# Reading a nanobody interface with YabP

The target was the sporulation protein YabP from Bacillales, possibly one domain of it: MLNRKLMEISGVLNVESFDSEEFLLETECGFLMIRGQNLHIKNLNLEQGLVAIEGLVSETAYIDGNAQSKTKGIFGKLFK

The starting binder was a nanobody (VHH): EVQLVESGGGLVQAGGSLRLSCVASGIAIKNQNLAWYRQPPGNERDWVATIIGSKIQYADSVKGRFTVSRDNAKNTLYLQMNSLEPEDTATYYCWDLKRKIWGQGTLVTVSS

Co-folded model of the target and the binder:
């Protein structure tokens, strides 16, 4: 049984790097790190600033300047 | 000043293969994040594949049939398309992710 989640992220300016366990996205709010397992790009529309990522997400965090683990709760929908 | 120029499109029968080229000028391609998109007649552009560094992702509809590669010496991104189907008919575009630059496109027509 596979437990996959589709995560759509808005405000994305660039995909800096990725692999199956980690994505680094440049967004309007700074650099966003997404960590998990079996991550892959499902769809990419940077003209509209959208990235769809499929996989098991375990962590999201901004890495621009400092680590604020609390922003994870504020960023819970991951649609910006 | 920065340009992407696609070539290699044409008419091919279903089951056939084509190799598309995207030649960059004004930038060195080796560290650039690039993508292939396609626009079927009368439809919006669809994402096909993305290369970021040495890592590549494909849309599900082309996975296993299309292959992206990069030739830094020729400043060229390639799309090798195998097992072509009529639904692959589209104008194919090269895209620079950060600079938001499109090429002019190259038409691929797959006849049944």
């Amino acid at each position: 049984m596979l437990n996959r989640k589709l995560m759509e992220i808005s405000g994305v300016l660039n995909v800096e790097s990725f692999d199956s366990e980690e994505f680094l996205l440049e967004t309007e709010c700074g650099f966003l790190m997404i960590r998990g397992q079996n991550l892959h790009i499902k769809n990419l529309n940077l003209e509209q600033g959208l990235v769809a990522i499929e996989g098991l997400v375990s962590e999201t965090a901004y890495i621009d300047g400092n680590a604020q683990s609390k922003t994870k709760g504020i960023f819970g929908k991951l649609f910006k | 000043e920065v340009q992407l120029v696609e070539s290699g499109g044409g008419l091919v029968q279903a089951g056939g293969s084509l190799r598309l080229s995207c030649v960059a000028s004004g930038i060195a391609i080796k560290n650039q994040n690039l993508a292939w998109y396609r626009q079927p007649p009368g439809n919006e552009r669809d994402w096909v594949a993305t290369i970021i560094g040495s890592k590549i992702q494909y849309a599900d509809s082309v996975k296993g049939r299309f292959t992206v590669s990069r030739d830094n010496a020729k400043n060229t991104l390639y799309l090798q398309m195998n097992s072509l189907e009529p639904e692959d008919t589209a104008t194919y575009y090269c895209w620079d992710l950060k600079r938001k630059i499109w090429g002019q496109g190259t038409l691929v027509t797959v006849s049944s």

Numbering runs sequentially along each chain, without an antibody scheme. The site covered two stretches of YabP, L13 to D19 and H40 to E47, mostly strand but with L46 and E47 in a loop. The nanobody met it with all three CDR loops and with framework residues Y37, W47, D60 and W102. All structures and binding effects here were computed rather than measured, so they may be mistaken.

## 1. Q57D

Binder Q57, in CDR2, lay against target F18, H40 and I41 and hydrogen-bonded to the I41 backbone. With aspartate, predicted affinity rose, and this design became the running best. D57 kept all those contacts, while binder D60 now sat near the like-charged target E54. The shorter side chain may make the same bond with less flexibility to lose, though the contacts show no clear cause.

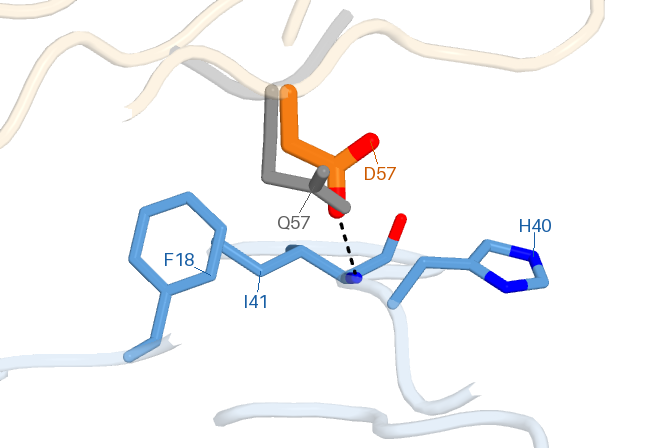
Q57D beside target F18, H40 and I41, with the old side chain gray, the new one orange and target residues blue. The close-ups each come from a single predicted structure, whose polar contacts are dashed; only those that persist from model to model count as bonds in the text.

## 2. T50V

In CDR2, T50 rested on target L44. Valine brought a predicted gain and was carried forward. V50 still met L44, although binder D57 lost touch with target H40. Exchanging a hydroxyl for a methyl preserves the branched shape and probably suits a leucine neighbor better.

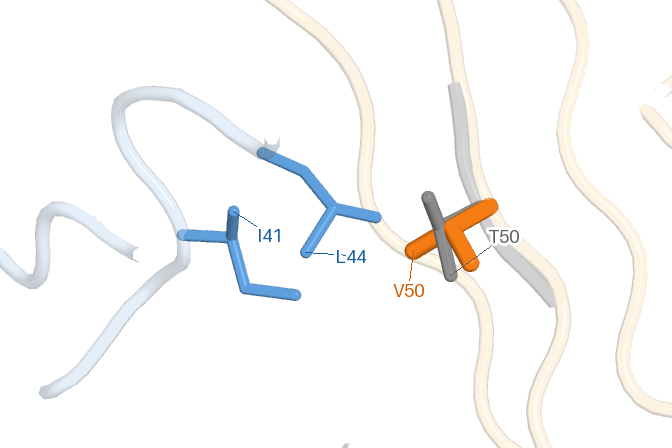
T50V with target I41 and L44.

## 3. G53R

G53, also in CDR2, had no lasting contact with YabP. Arginine left predicted affinity about level and was not kept. R53 hydrogen-bonded to the backbone of target E16, but fixing a long side chain in place may cost as much as such a bond returns.

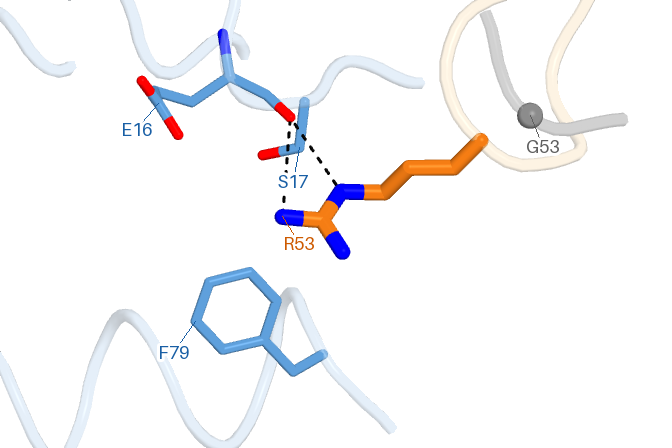
G53R with target E16, S17 and F79.

## 4. I52T

CDR2 residue I52 spanned target V15 and F18. The threonine design was a poorer predicted binder and was dropped. T52 reached only F18, and added contacts from binder V50, K55 and D57 did not compensate. A smaller, more polar side chain probably covers this hydrophobic patch less well.

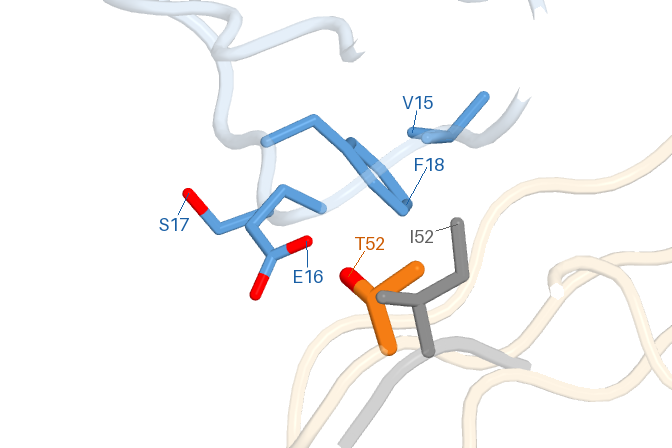
I52T with target V15, E16, S17 and F18.

## 5. Q32E and N33S

Two CDR1 replacements came together. Q32 made no regular target contact, and N33, initially bonded to the backbone of target V15, by now only grazed that residue. Predicted affinity was higher, and both replacements entered the running best. E32 stayed clear of the target and S33 still grazed V15, so the contacts do not explain the gain. Neither replacement can be credited alone.

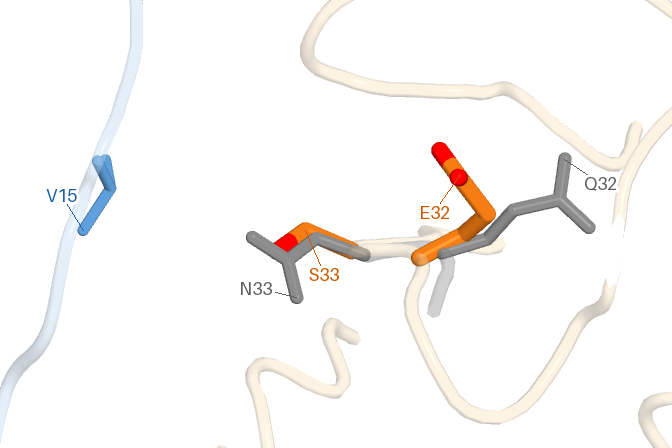
Q32E and N33S with target V15.

## 6. K55Q

Binder K55, in CDR2, leaned on target F18, its initial salt bridge to target D19 no longer evident. Glutamine made little difference to predicted affinity and was not adopted. Q55 held the F18 contact, and binder D57 regained H40. The positive charge seems dispensable here.

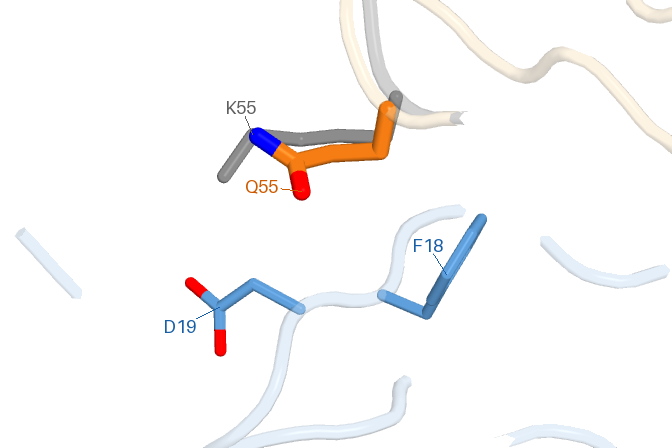
K55Q with target F18 and D19.

## 7. I56T

I56, in CDR2, only brushed target F18. With threonine, predicted affinity held steady, and the running best stood. T56 was just as peripheral, which probably explains why a replacement that hurt at position 52 was tolerated here.

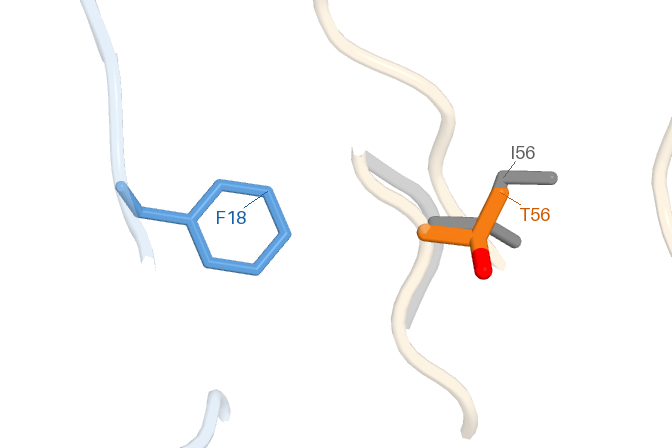
I56T with target F18.

## 8. K55Q and W95N

This design paired replacements at K55, against target F18, and CDR3 residue W95, against target L46 and E47. There was no clear predicted gain or loss, and neither was retained. Q55 stayed on F18, while N95 lacked a stable contact. New contacts from binder V50 to F18, D57 to H40 and L97 to L44 may have offset the missing ring.

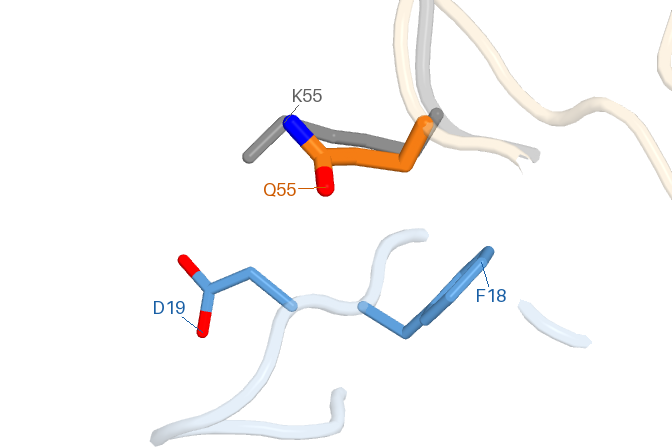
K55Q, one of the two replacements, with target F18 and D19.

## 9. G53R and I56T

Binder G53, free of the target, and I56, skimming target F18, were replaced together. Predicted affinity was essentially unchanged, so the running best remained. R53 scarcely reached target E16, and T56 still skimmed F18, consistent with two positions at the rim.

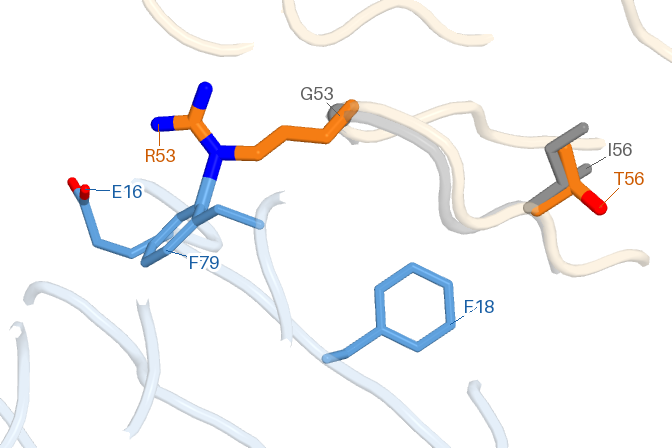
G53R and I56T with target E16, F18 and F79, the old binder overlaid on the new pose.

## 10. K55F

Phenylalanine took the place of K55, which lay on target F18. Predicted affinity fell sharply, and the design was discarded. F55 touched both F18 and D19, and binder D57 reached H40, so the loss is not evident from the contacts. A rigid, nonpolar ring may sit poorly beside the charged D19, where flexible, polar lysine and glutamine can adapt.

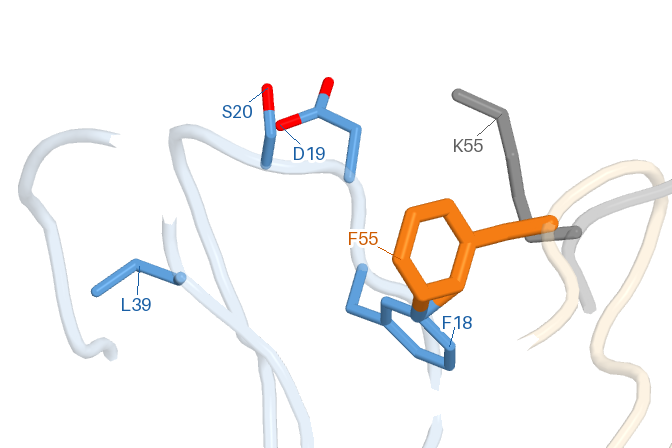
K55F with target F18, D19, S20 and L39.

## 11. K30A and K55Q

Two binder lysines were replaced: K30 in CDR1, with no persistent target contact, and K55, beside target F18. The result was a comparable predicted binder and was set aside. A30 remained uninvolved, and Q55 met F18 and D19. Neither charge appeared necessary.

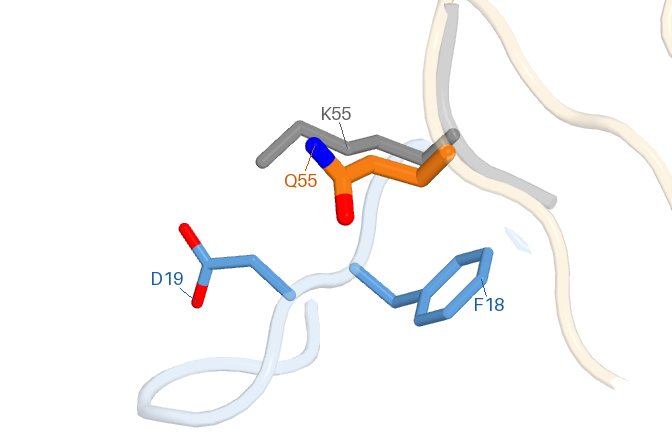
K55Q, from the pair with K30A, beside target F18 and D19.

## 12. Y58V

Y58, in CDR2, made only glancing contact with target I41. Predicted affinity hardly moved with valine, which was not kept. V58 was similarly marginal, suggesting that the ring had contributed little to the interface.

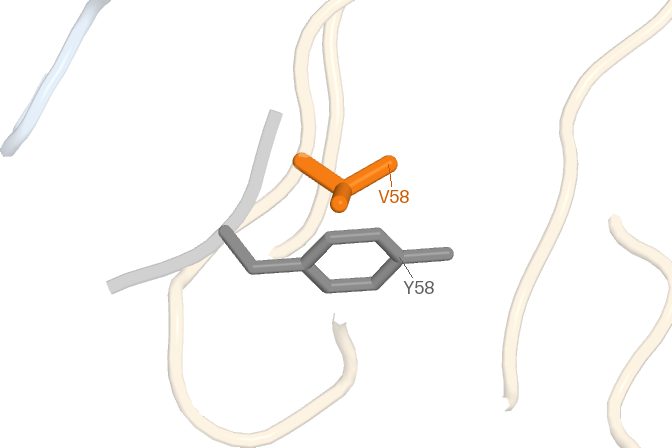
Y58V, with no target residue near enough to draw.

## 13. K98S

CDR3 residue K98 just reached target N14. Serine gave much the same predicted affinity, leaving the running best in place. S98 also touched N14 only lightly, so length and charge probably mattered little here.

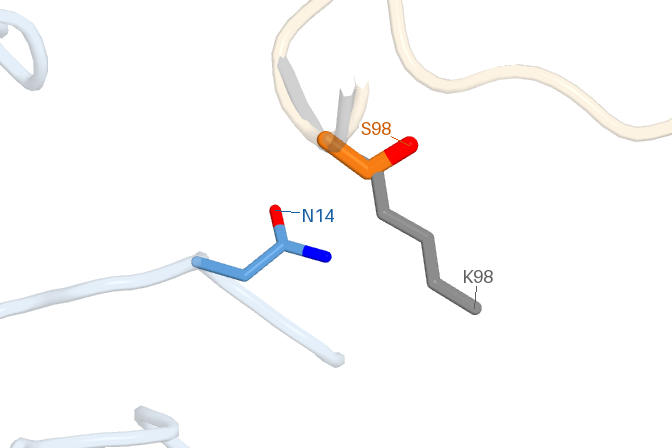
K98S with target N14.

## 14. V50R

Binder V50, seated against target L44, became arginine. The predicted loss was large, and valine stayed. The complex could not be modelled reliably, so the new contacts are unknown. A position that accepted threonine and favored valine probably has no room for a long, charged side chain.

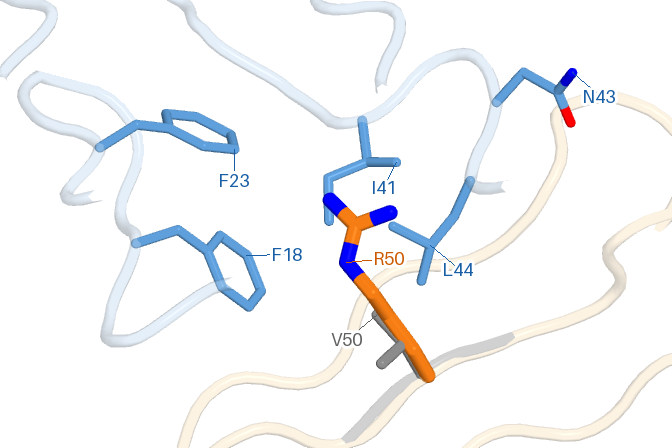
V50R overlaid on the earlier design's pose, with target F18, F23, I41, N43 and L44.

## 15. W95F

Binder W95 covered target L46 and E47. With phenylalanine, predicted affinity stayed similar, and the replacement was not taken up. F95 only grazed E47, while binder D57 touched H40 again. As with asparagine in design 8, tryptophan's broad contact seemed expendable.

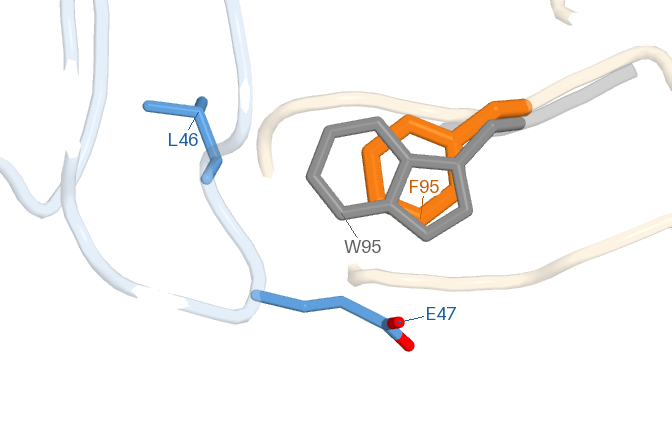
W95F with target L46 and E47.

## 16. L97Q

In CDR3, L97 pressed against target L46. Glutamine lowered predicted affinity and was rejected. Q97 still touched L46, but binder K100 traded its hydrogen bond to the target L13 backbone for one to the L46 backbone. The loss may reflect a polar amide against leucine, the shifted bond, or both.

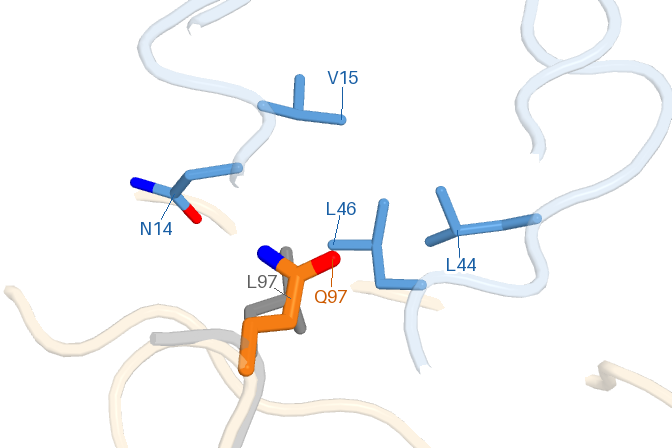
L97Q with target N14, V15, L44 and L46.

## 17. G53R and K55Q

These CDR2 replacements changed G53, which lacked a steady partner, and K55, next to target F18. Predicted affinity neither rose nor fell appreciably, and the running best held. R53 bonded to the target E16 backbone and lay on S17, Q55 met F18 and D19, and binder D57 reached H40. Extra contacts along this edge apparently added little.

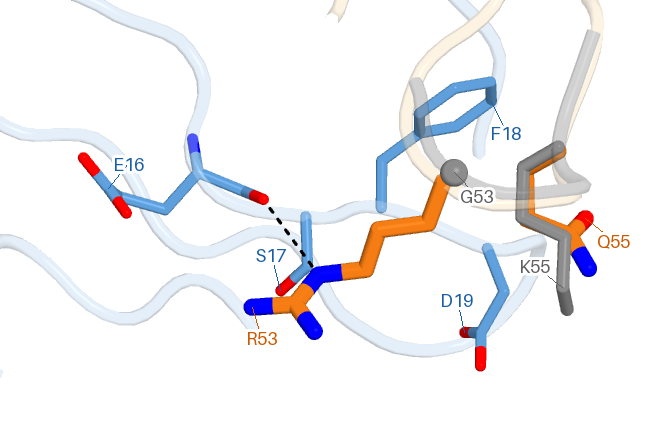
G53R and K55Q with target E16, S17, F18 and D19.

## 18. W95R

Arginine replaced W95 against target L46 and E47. This made a poorer predicted binder, which was not kept. R95 touched both and formed a salt bridge with E47, and binder L97 reached L44, but binder K100 lost its bond to the target L13 backbone. Since smaller, neutral residues were tolerated at 95, the added positive charge may have disturbed K100.

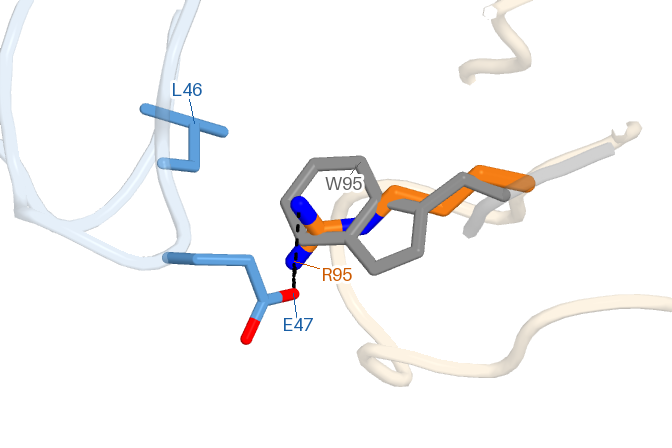
W95R with target L46 and E47.

## 19. K100R

K100, in CDR3, hydrogen-bonded to the backbone of target L13 and lay along L46. Predicted affinity was about equal with arginine, so lysine stayed. R100 preserved both contacts and added a bond to the L46 backbone. Either long, basic side chain seems able to fill this role.

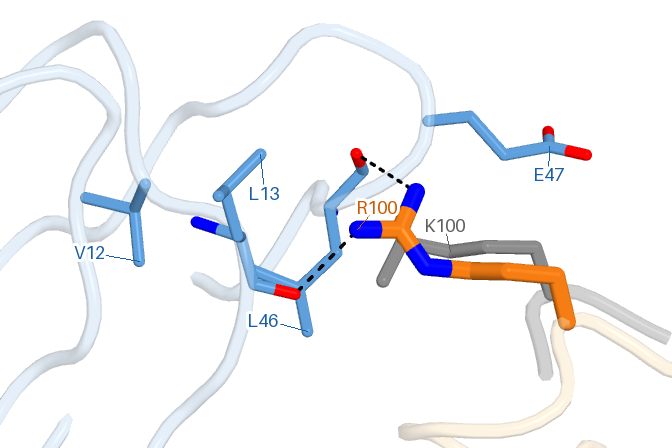
K100R with target V12, L13, L46 and E47.

## What YabP wants from a binder

Design 5 was the best overall. With Q32E, N33S, T50V and Q57D, it had a confidently modelled interface and far higher predicted affinity than the start: EVQLVESGGGLVQAGGSLRLSCVASGIAIKNESLAWYRQPPGNERDWVAVIIGSKIDYADSVKGRFTVSRDNAKNTLYLQMNSLEPEDTATYYCWDLKRKIWGQGTLVTVSS

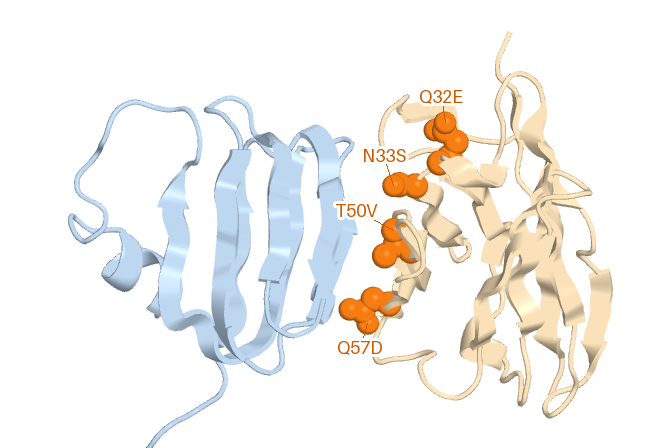
The final complex, with YabP pale blue, the nanobody pale orange and side chains changed from the start as orange spheres.

The predictions favor nonpolar binder residues on the target's hydrophobic patches: a compact valine at 50 against L44, isoleucine at 52 across V15 and F18, and leucine at 97 against L46. They also favor aspartate at 57, bonded to the target I41 backbone, lysine or arginine at 100, bonded to the L13 backbone, and E32 with S33 as a pair.

The framework supplied the rest, though it was never varied. Binder W47 lay across target I41 to L44, Y37 bonded to the L44 backbone, D60 paired with K42, and W102 bonded to E47.

Binder positions 30, 53, 56, 58 and 98 tolerated the replacements tried, while 55 accepted flexible, polar side chains and 95 accepted smaller, neutral ones. The predictions argue against polar replacements at 52 and 97, arginine at 95 and, most strongly, arginine at 50 or phenylalanine at 55.